The target is 1,4-dihydroxy-2-naphthoyl-CoA hydrolase from Cyanobacteriota.

Target sequence: MTFAYDRKIHFADTDSAGVVYFARLLSICHEAYEHYLENLGVDLRSFFQNPTMAIPIVHGEIDFFSPLFCGDIIQVYLKPMSLNPKAFEIEYTIEKEDEKVATAKTRHVCINPQTRKTQPLPFYLGFNNSEK

Starting minibinder sequence: SRPMRLRIESDGRIIIEFATDRPPAVIERIARILEEVARTFRPGVEIELERDGNRYRMEANFGPDKTDAELIEILEALTERLVRELLASQ

Predicted starting complex, target first:
């Protein structure tokens, strides 16, 4: 299942030489993840402020192949993949003009933020078998 | 050629891997400069620098209490300074 997010590179994303900060692309990937959640019907305020459920990133990596500049239009493709009933990964492919400029991967684990214990992912993310 | 790889881990580690043809002495100096930046986020933190041929790995640990947003902020500061120093060095 692949979700696409179109994003224009803004001046604030770039350094004094006009090149996108390398770590900014991880933040842009998180924007795409937020849009993906909204596309599933998730209310972001409720999701990120939930006192009994949080799904933090526990691992993130990005491979950067080509620089990006202010005004560039990129496509961020997300491929979410289940790891287990409590965790998933997202593979990101970032393209400019149909050329790959970066790839990223994040791992997400569902926890109760009060206890910090892992718990099953919410059903609405579509990773769980829905027998019940 | 190999890409630049940036990683964050929930234990607070930040890893930056890259390849360059710049002299190793320049990269060692840059690592010390980045260590100064890193210490604005955690006093006493050190950047471990490893080299394999023309590839370098810089690693620092900012502690398990950093959120992913805080680790991304630190990573942005370190990579911005790294690129700036690579452009400015000789």
């Amino acid at each position: 299942m692949t979700f696409a997010y179109d994003r224009k590179i803004h001046f604030a994303d770039t350094d004094s030489a006009g090149v996108v900060y390398f770590a900014r692309l991880l933040s842009i990937c998180h924007e795409a993840y937020e849009h993906y959640l909204e596309n599933l019907g998730v209310d972001l305020r409720s999701f990120f402020q939930n006192p009994t459920m949080a799904i933090p990133i526990v691992h993130g990596e990005i491979d950067f192949f080509s620089p990006l500049f202010c005004g560039d239009i990129i496509q961020v493709y997300l491929k979410p993949m289940s790891l287990n009933p409590k965790a998933f990964e997202i593979e990101y492919t970032i393209e400019k003009e149909d050329e790959k400029v970066a790839t990223a991967k994040t791992r997400h684990v569902c926890i109760n933020p009060q206890t910090r214990k892992t718990q099953p992912l919410p059903f609405y993310l579509g990773f769980n078998n829905s027998e019940k | 050629s190999r890409p630049m790889r940036l990683r964050i881990e929930s234990d607070g580690r930040i890893i930056i891997e890259f390849a360059t043809d710049r002299p190793p002495a320049v990269i060692e100096r840059i690592a010390r400069i980045l260590e100064e930046v890193a210490r604005t986020f955690r006093p006493g933190v050190e950047i471990e620098l490893e080299r394999d041929g023309n590839r370098y790995r810089m690693e620092a640990n900012f502690g398990p209490d950093k959120t992913d947003a805080e680790l991304i902020e630190i990573l942005e500061a370190l990579t911005e300074r790294l690129v700036r120093e690579l452009l400015a060095s000789q």

All structures and effects on binding described here are computed, and none has been tested by experiment.

Trial 1 makes R5V, I8R, L75E and E80D in the starting binder, the initial reference. On the binder's first strand, R5 forms a salt bridge with target D63 and I8 pairs its backbone with target G60; on its second helix, L75 and E80 rest against target A23 and Y21, respectively. Predicted affinity falls, and the variant cannot be placed reliably on the target. Charging two hydrophobic positions may be costly, although no mutation is tested alone.

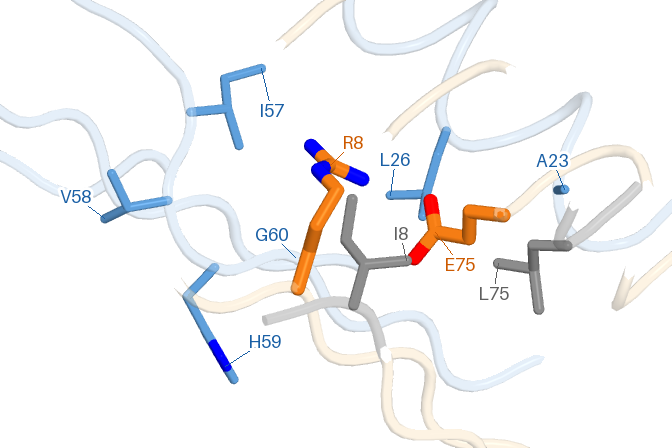
Binder I8R and L75E near target A23, L26 and I57 to G60, with old side chains gray, new ones orange and target residues blue. Only one of the repeated predictions is pictured each time, with dashes for its possible hydrogen bonds; the description keeps to bonds found in a majority of the models.

Trial 2 combines R5M, L6Y, E76D and E80I. Besides the residues facing target D63 and Y21, it alters L6, which nestles among target F22, A23 and I62, and E76, which touches target A23 and bonds to R24 and S27. The result is a predicted loss. No dependable binding mode emerges, perhaps because one salt bridge loses its positive charge while the other has a shorter acid.

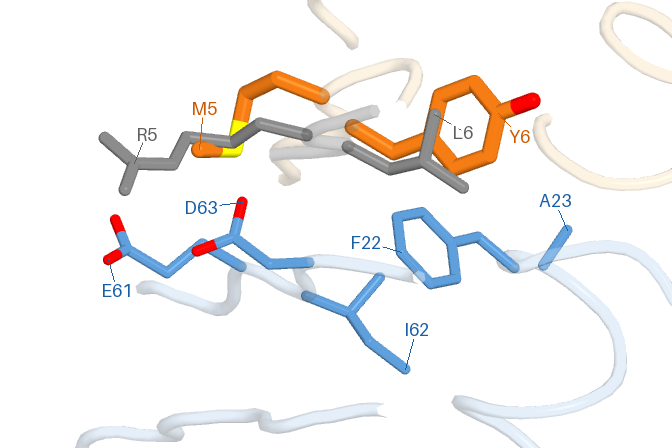
Binder L6Y and R5M with target F22, A23 and E61 to D63.

Trial 3 changes only the strand, with R5N at the bridge to target D63 and L6Y at the contact with target F22, A23 and I62. This variant is predicted to bind worse. Its placement is uncertain, and either the lost charge or the bulky polar ring could be responsible.

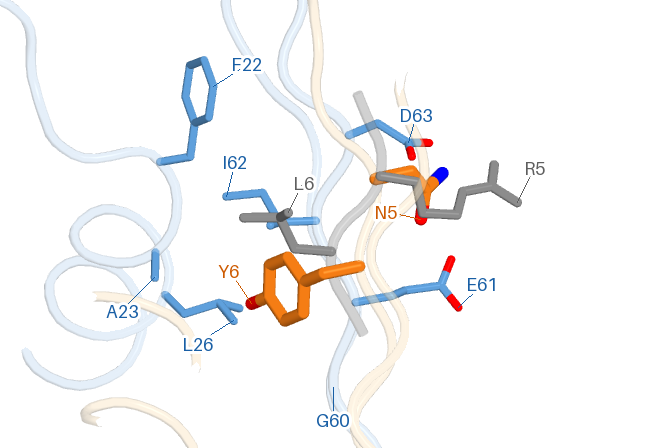
Binder L6Y and R5N, laid onto the reference pose, near target F22, A23, L26 and G60 to D63.

Trial 4 makes two conservative mutations, M4I and E80D, where the binder meets target F22 and Y21. Predicted affinity is essentially unchanged, and neither is retained. Both contacts persist; I4 adds a backbone hydrogen bond to target F64, while D80 lies near the like charge of target D15. These effects may cancel, or both may be small.

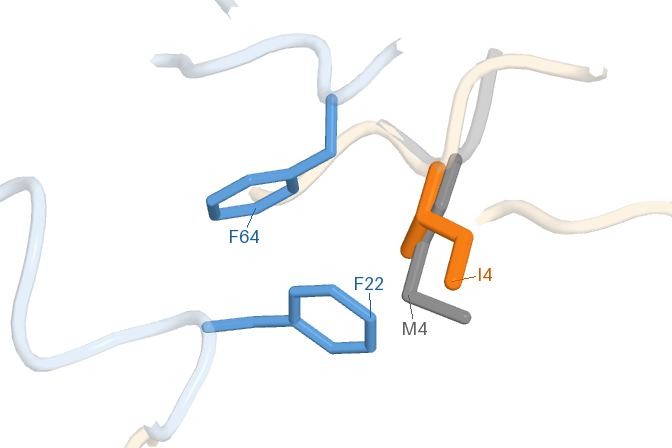
Binder M4I beside target F22 and F64.

In trial 5, R5I replaces the partner of target D63, and I72V shortens a helix residue that grazes target A23 and S27. The modelled interface deteriorates, leaving no well-defined pose. Since I72 makes so little contact, removal of the salt bridge is the likelier cause.

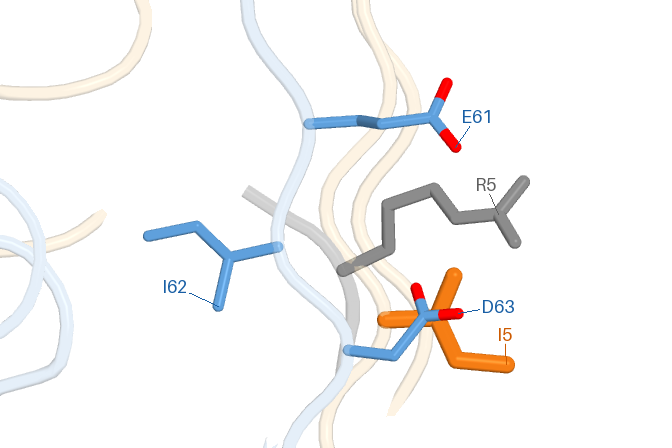
Binder R5I opposite target E61, I62 and D63.

Trial 6 pairs L6Y with V83R, altering a strand residue and a helix residue that both lie against target F22. Predicted affinity falls. The complex cannot be modelled with confidence, but a hydroxyl and a charge would plausibly be hard to bury around this aromatic ring.

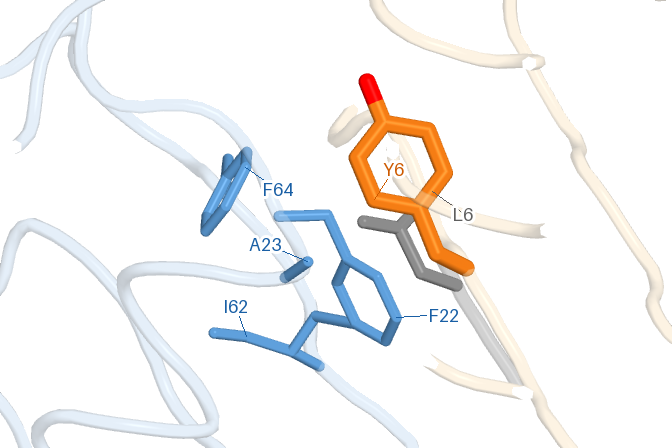
Binder L6Y among target F22, A23, I62 and F64.

Trial 7 introduces P3Y, M4I, L6F and V83F. Binder P3 sits in a loop against target D63, and the other three surround target F22. The variant is predicted to bind about as well as the reference, which stays in place. All three still reach target F22, with I4 and F6 also meeting F64, which Y3 only brushes. The patch thus seems to accept larger nonpolar groups, suggesting that tyrosine's hydroxyl is more troublesome at position 6 than its ring.

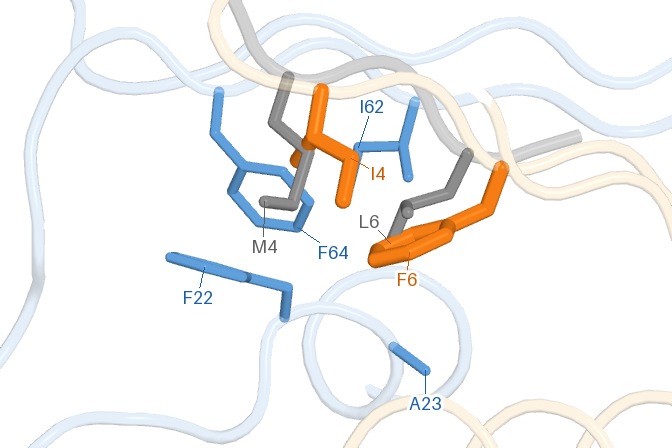
Binder L6F and M4I with target F22, A23, I62 and F64.

Trial 8 applies M4I beside target F22 and R5L at the salt bridge to target D63. A predicted loss follows, with no reliable pose. Because M4I appears in two variants that hold level, suspicion falls on R5L, whose side chain cannot pair with an acid.

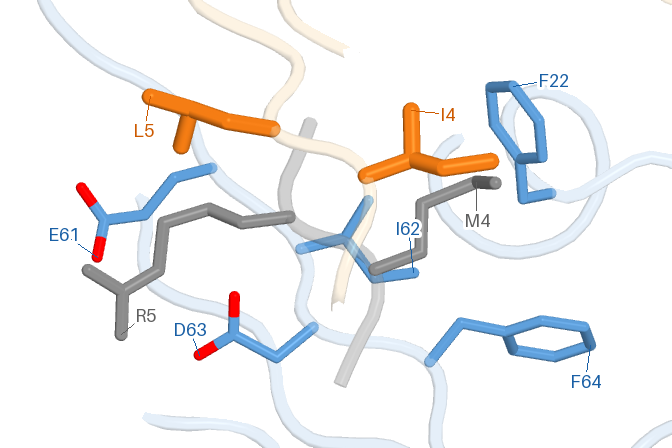
Binder M4I and R5L near target F22 and E61 to F64.

Trial 9 replaces two acids on the binder's second helix through D68M and E80H; they contact target I57 and Y21, respectively. The predicted gain is large, and this variant becomes the reference. Both new residues keep those partners, while binder R5 now also packs against target D63 and L6 loses target A23. Methionine probably suits the hydrophobic I57 better than aspartate does, although the two mutations are not separated.

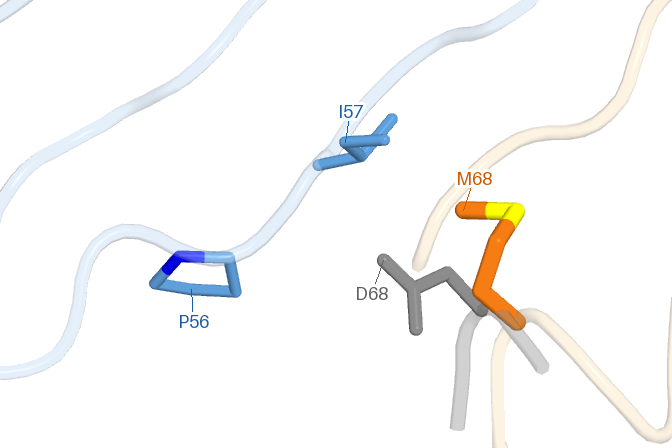
Binder D68M beside target P56 and I57.

Trial 10 adds R2L, R7V, I8A and L87R. Binder R2 and L87 have no steady partners, R7 lies against target E61, and I8 both touches and hydrogen-bonds to target G60. Predicted affinity rises sharply, and all four mutations are carried forward. A8 preserves the backbone bond, while L2, V7 and R87 only skim the target. Elsewhere, binder L6 regains target A23, L75 draws away from it, and I72 reaches target L26. A smaller residue at position 8 may let the binder settle differently, but the contacts do not explain the size of the gain.

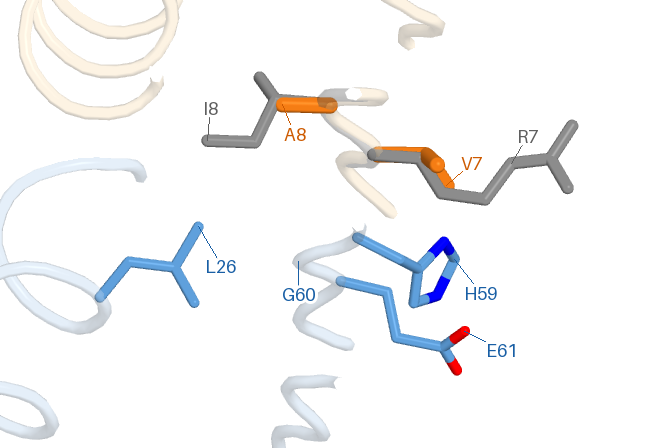
Binder I8A and R7V with target L26 and H59 to E61.

Trial 11 tests R5F, L6V, A8G and E76K. In the current reference, R5 bridges target E61 and D63, L6 and A8 pair with the target strand at I62 and G60, and E76 bridges target R24. The variant is predicted to bind far worse and finds no convincing pose. Likely contributors are the removed salt bridges, a lysine facing the positive target R24, and a strand loosened by glycine.

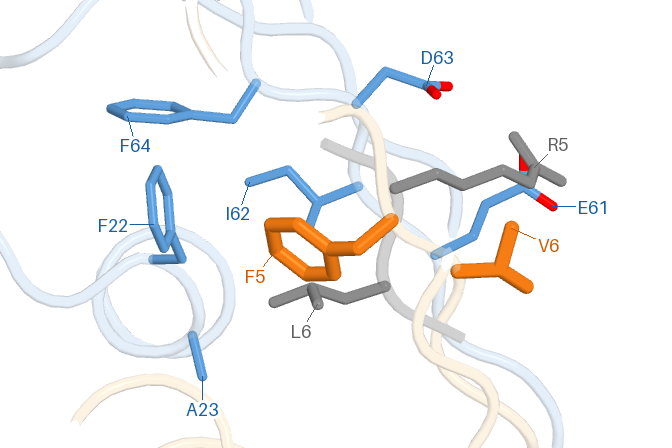
Binder L6V and R5F, superimposed on the reference pose, near target F22, A23 and E61 to F64.

Trial 12 comprises L2V, V7A, L75I and H80Y. The first three positions make only glancing contacts, whereas H80 rests on target D15 and Y21. The modelled interface deteriorates markedly. Yet Y80 keeps both partners, V2 meets target D63 and F65, A7 meets target E61, and I75 meets target A23. These contacts leave the loss unexplained.

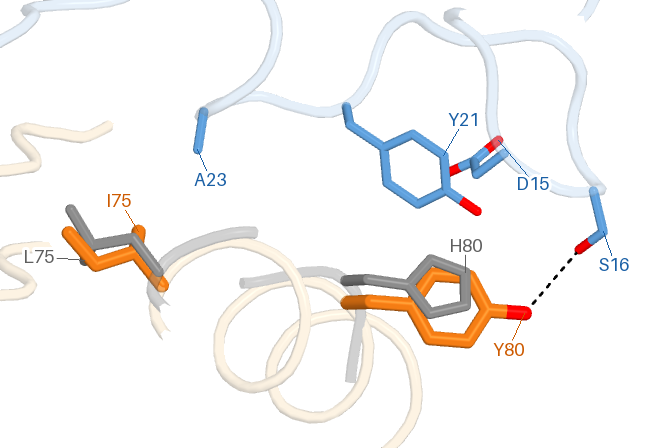
Binder H80Y and L75I near target D15, S16, Y21 and A23.

Trial 13 makes P3Y, S10W, T79M and H80N. The loop residues P3 and S10 adjoin target F65 and V58, T79 grazes target F22 and A23, and H80 touches target D15 and Y21. Predicted affinity falls. W10 keeps the backbone bond to target V58 and M79 packs against target F22, but binder N80, M68 and I72 lose target D15, H59 and L26, respectively. The bulkier residues may displace the helix.

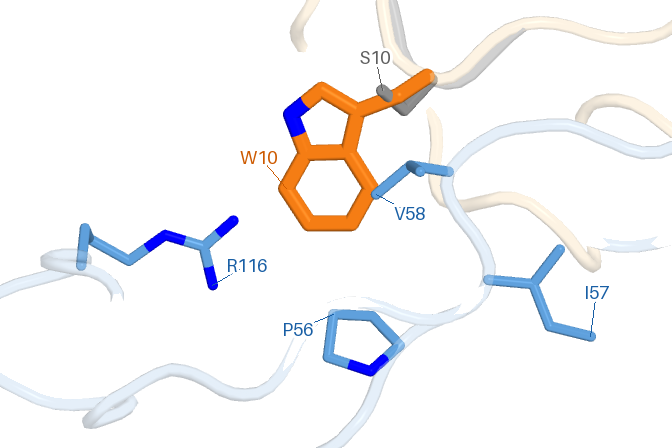
Binder S10W with target P56, I57, V58 and R116.

Trial 14 places R5K, L6K, A8E and S10Q along the binder's paired edge, where the original residues engage target E61 and D63, I62, G60 and V58 in turn. The predicted loss is large, and the binding mode is unresolved. Since R5K conserves charge, the new charges at positions 6 and 8 seem the likelier problem, especially lysine beside target F22.

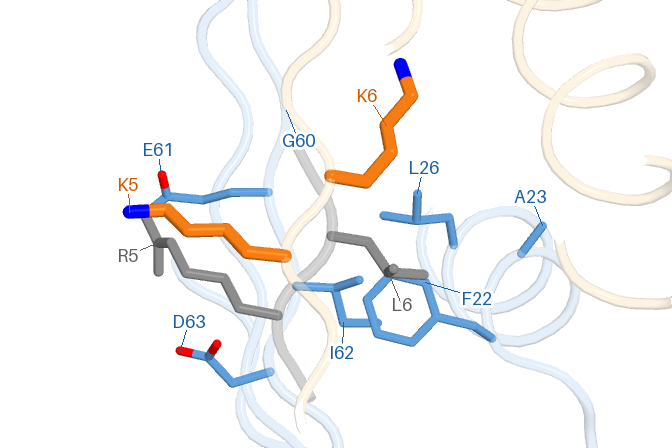
Binder L6K and R5K near target F22, A23, L26 and G60 to D63.

Trial 15 combines L2F, R5Y, L6M and S10A. Binder L2 brushes target F65, R5 bridges target E61 and D63, L6 contacts target F22, A23 and I62, and S10 pairs with target V58. This design is predicted to bind worse. The backbone bonds survive and F2 reaches target F22, but M6 loses target A23, and Y5 offers a hydrogen bond to target E61 in place of the salt bridges. That neutral bond may be an incomplete substitute for charge pairing.

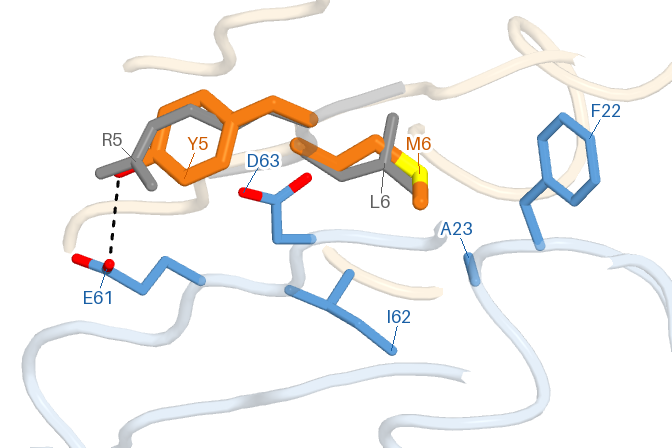
Binder L6M and R5Y with target F22, A23 and E61 to D63.

Trial 16 introduces E9D, I72E, E76F and H80E. Binder E9 hydrogen-bonds to target H59, I72 lies on target A23 and L26, E76 touches target Y21 and bridges R24, and H80 contacts target D15 and Y21. The modelled interface improves, making this the reference. D9 retains the bond to target H59, E72 hydrogen-bonds to the backbone and side chain of target S27, F76 covers target Y21 and A23, and E80 stays on Y21. Aromatic packing and the new hydrogen bonds may together outweigh the lost salt bridge.

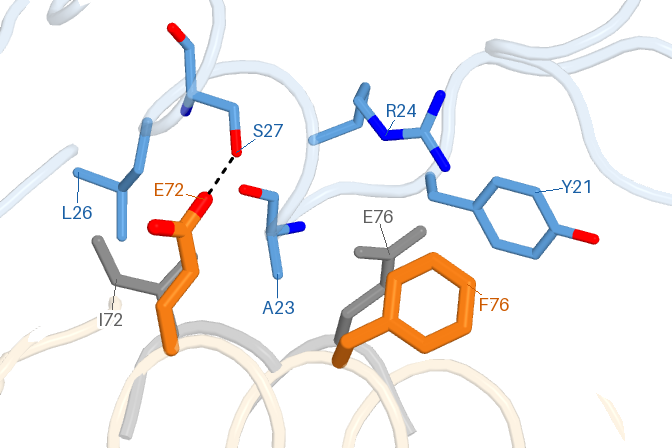
Binder E76F and I72E near target Y21, A23, R24, L26 and S27.

The trial 16 design ranks best overall and is predicted to bind far better than the start. It carries R2L, R7V, I8A, E9D, D68M, I72E, E76F and L87R, with position 80 back at glutamate. In its confidently modelled complex, L2 also rests against target F22, F64 and S66, and R87 forms a salt bridge with target D15.

Final sequence: SLPMRLVADSDGRIIIEFATDRPPAVIERIARILEEVARTFRPGVEIELERDGNRYRMEANFGPDKTMAELEEILFALTERLVRELRASQ

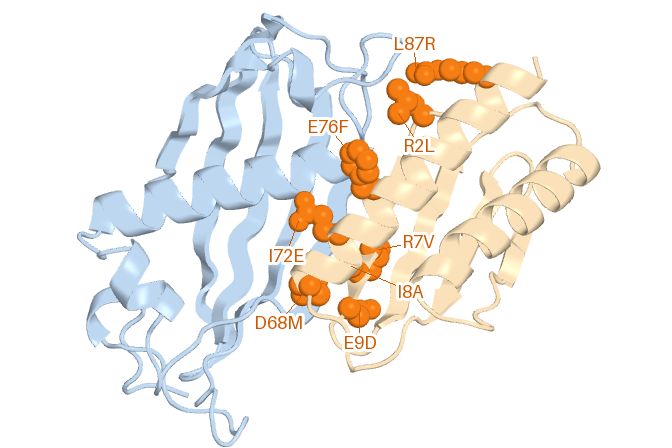
The whole final complex, with the target pale blue, the binder pale orange and side chains that differ from the start as orange spheres.

The predictions favor a binder strand whose backbone at positions 4, 6, 8 and 10 pairs with target F64, I62, G60 and V58. They favor arginine at position 5, facing target E61 and D63, and nonpolar residues at 2, 4, 6 and 83 around target F22. The best design also has small residues at 8 and 10 and an acid at 9 for target H59. On the helix, it uses methionine at 68 against target I57, a hydrogen-bond acceptor at 72 for target S27, an aromatic ring at 76 over target Y21 and A23, and arginine at 87 near target D15. Because the mutations come in groups, each preference is an inference. The predictions argue against replacing R5, putting tyrosine at position 6, or introducing charge at 6, 8, 75 or 83, and added contacts alone do not ensure a predicted gain.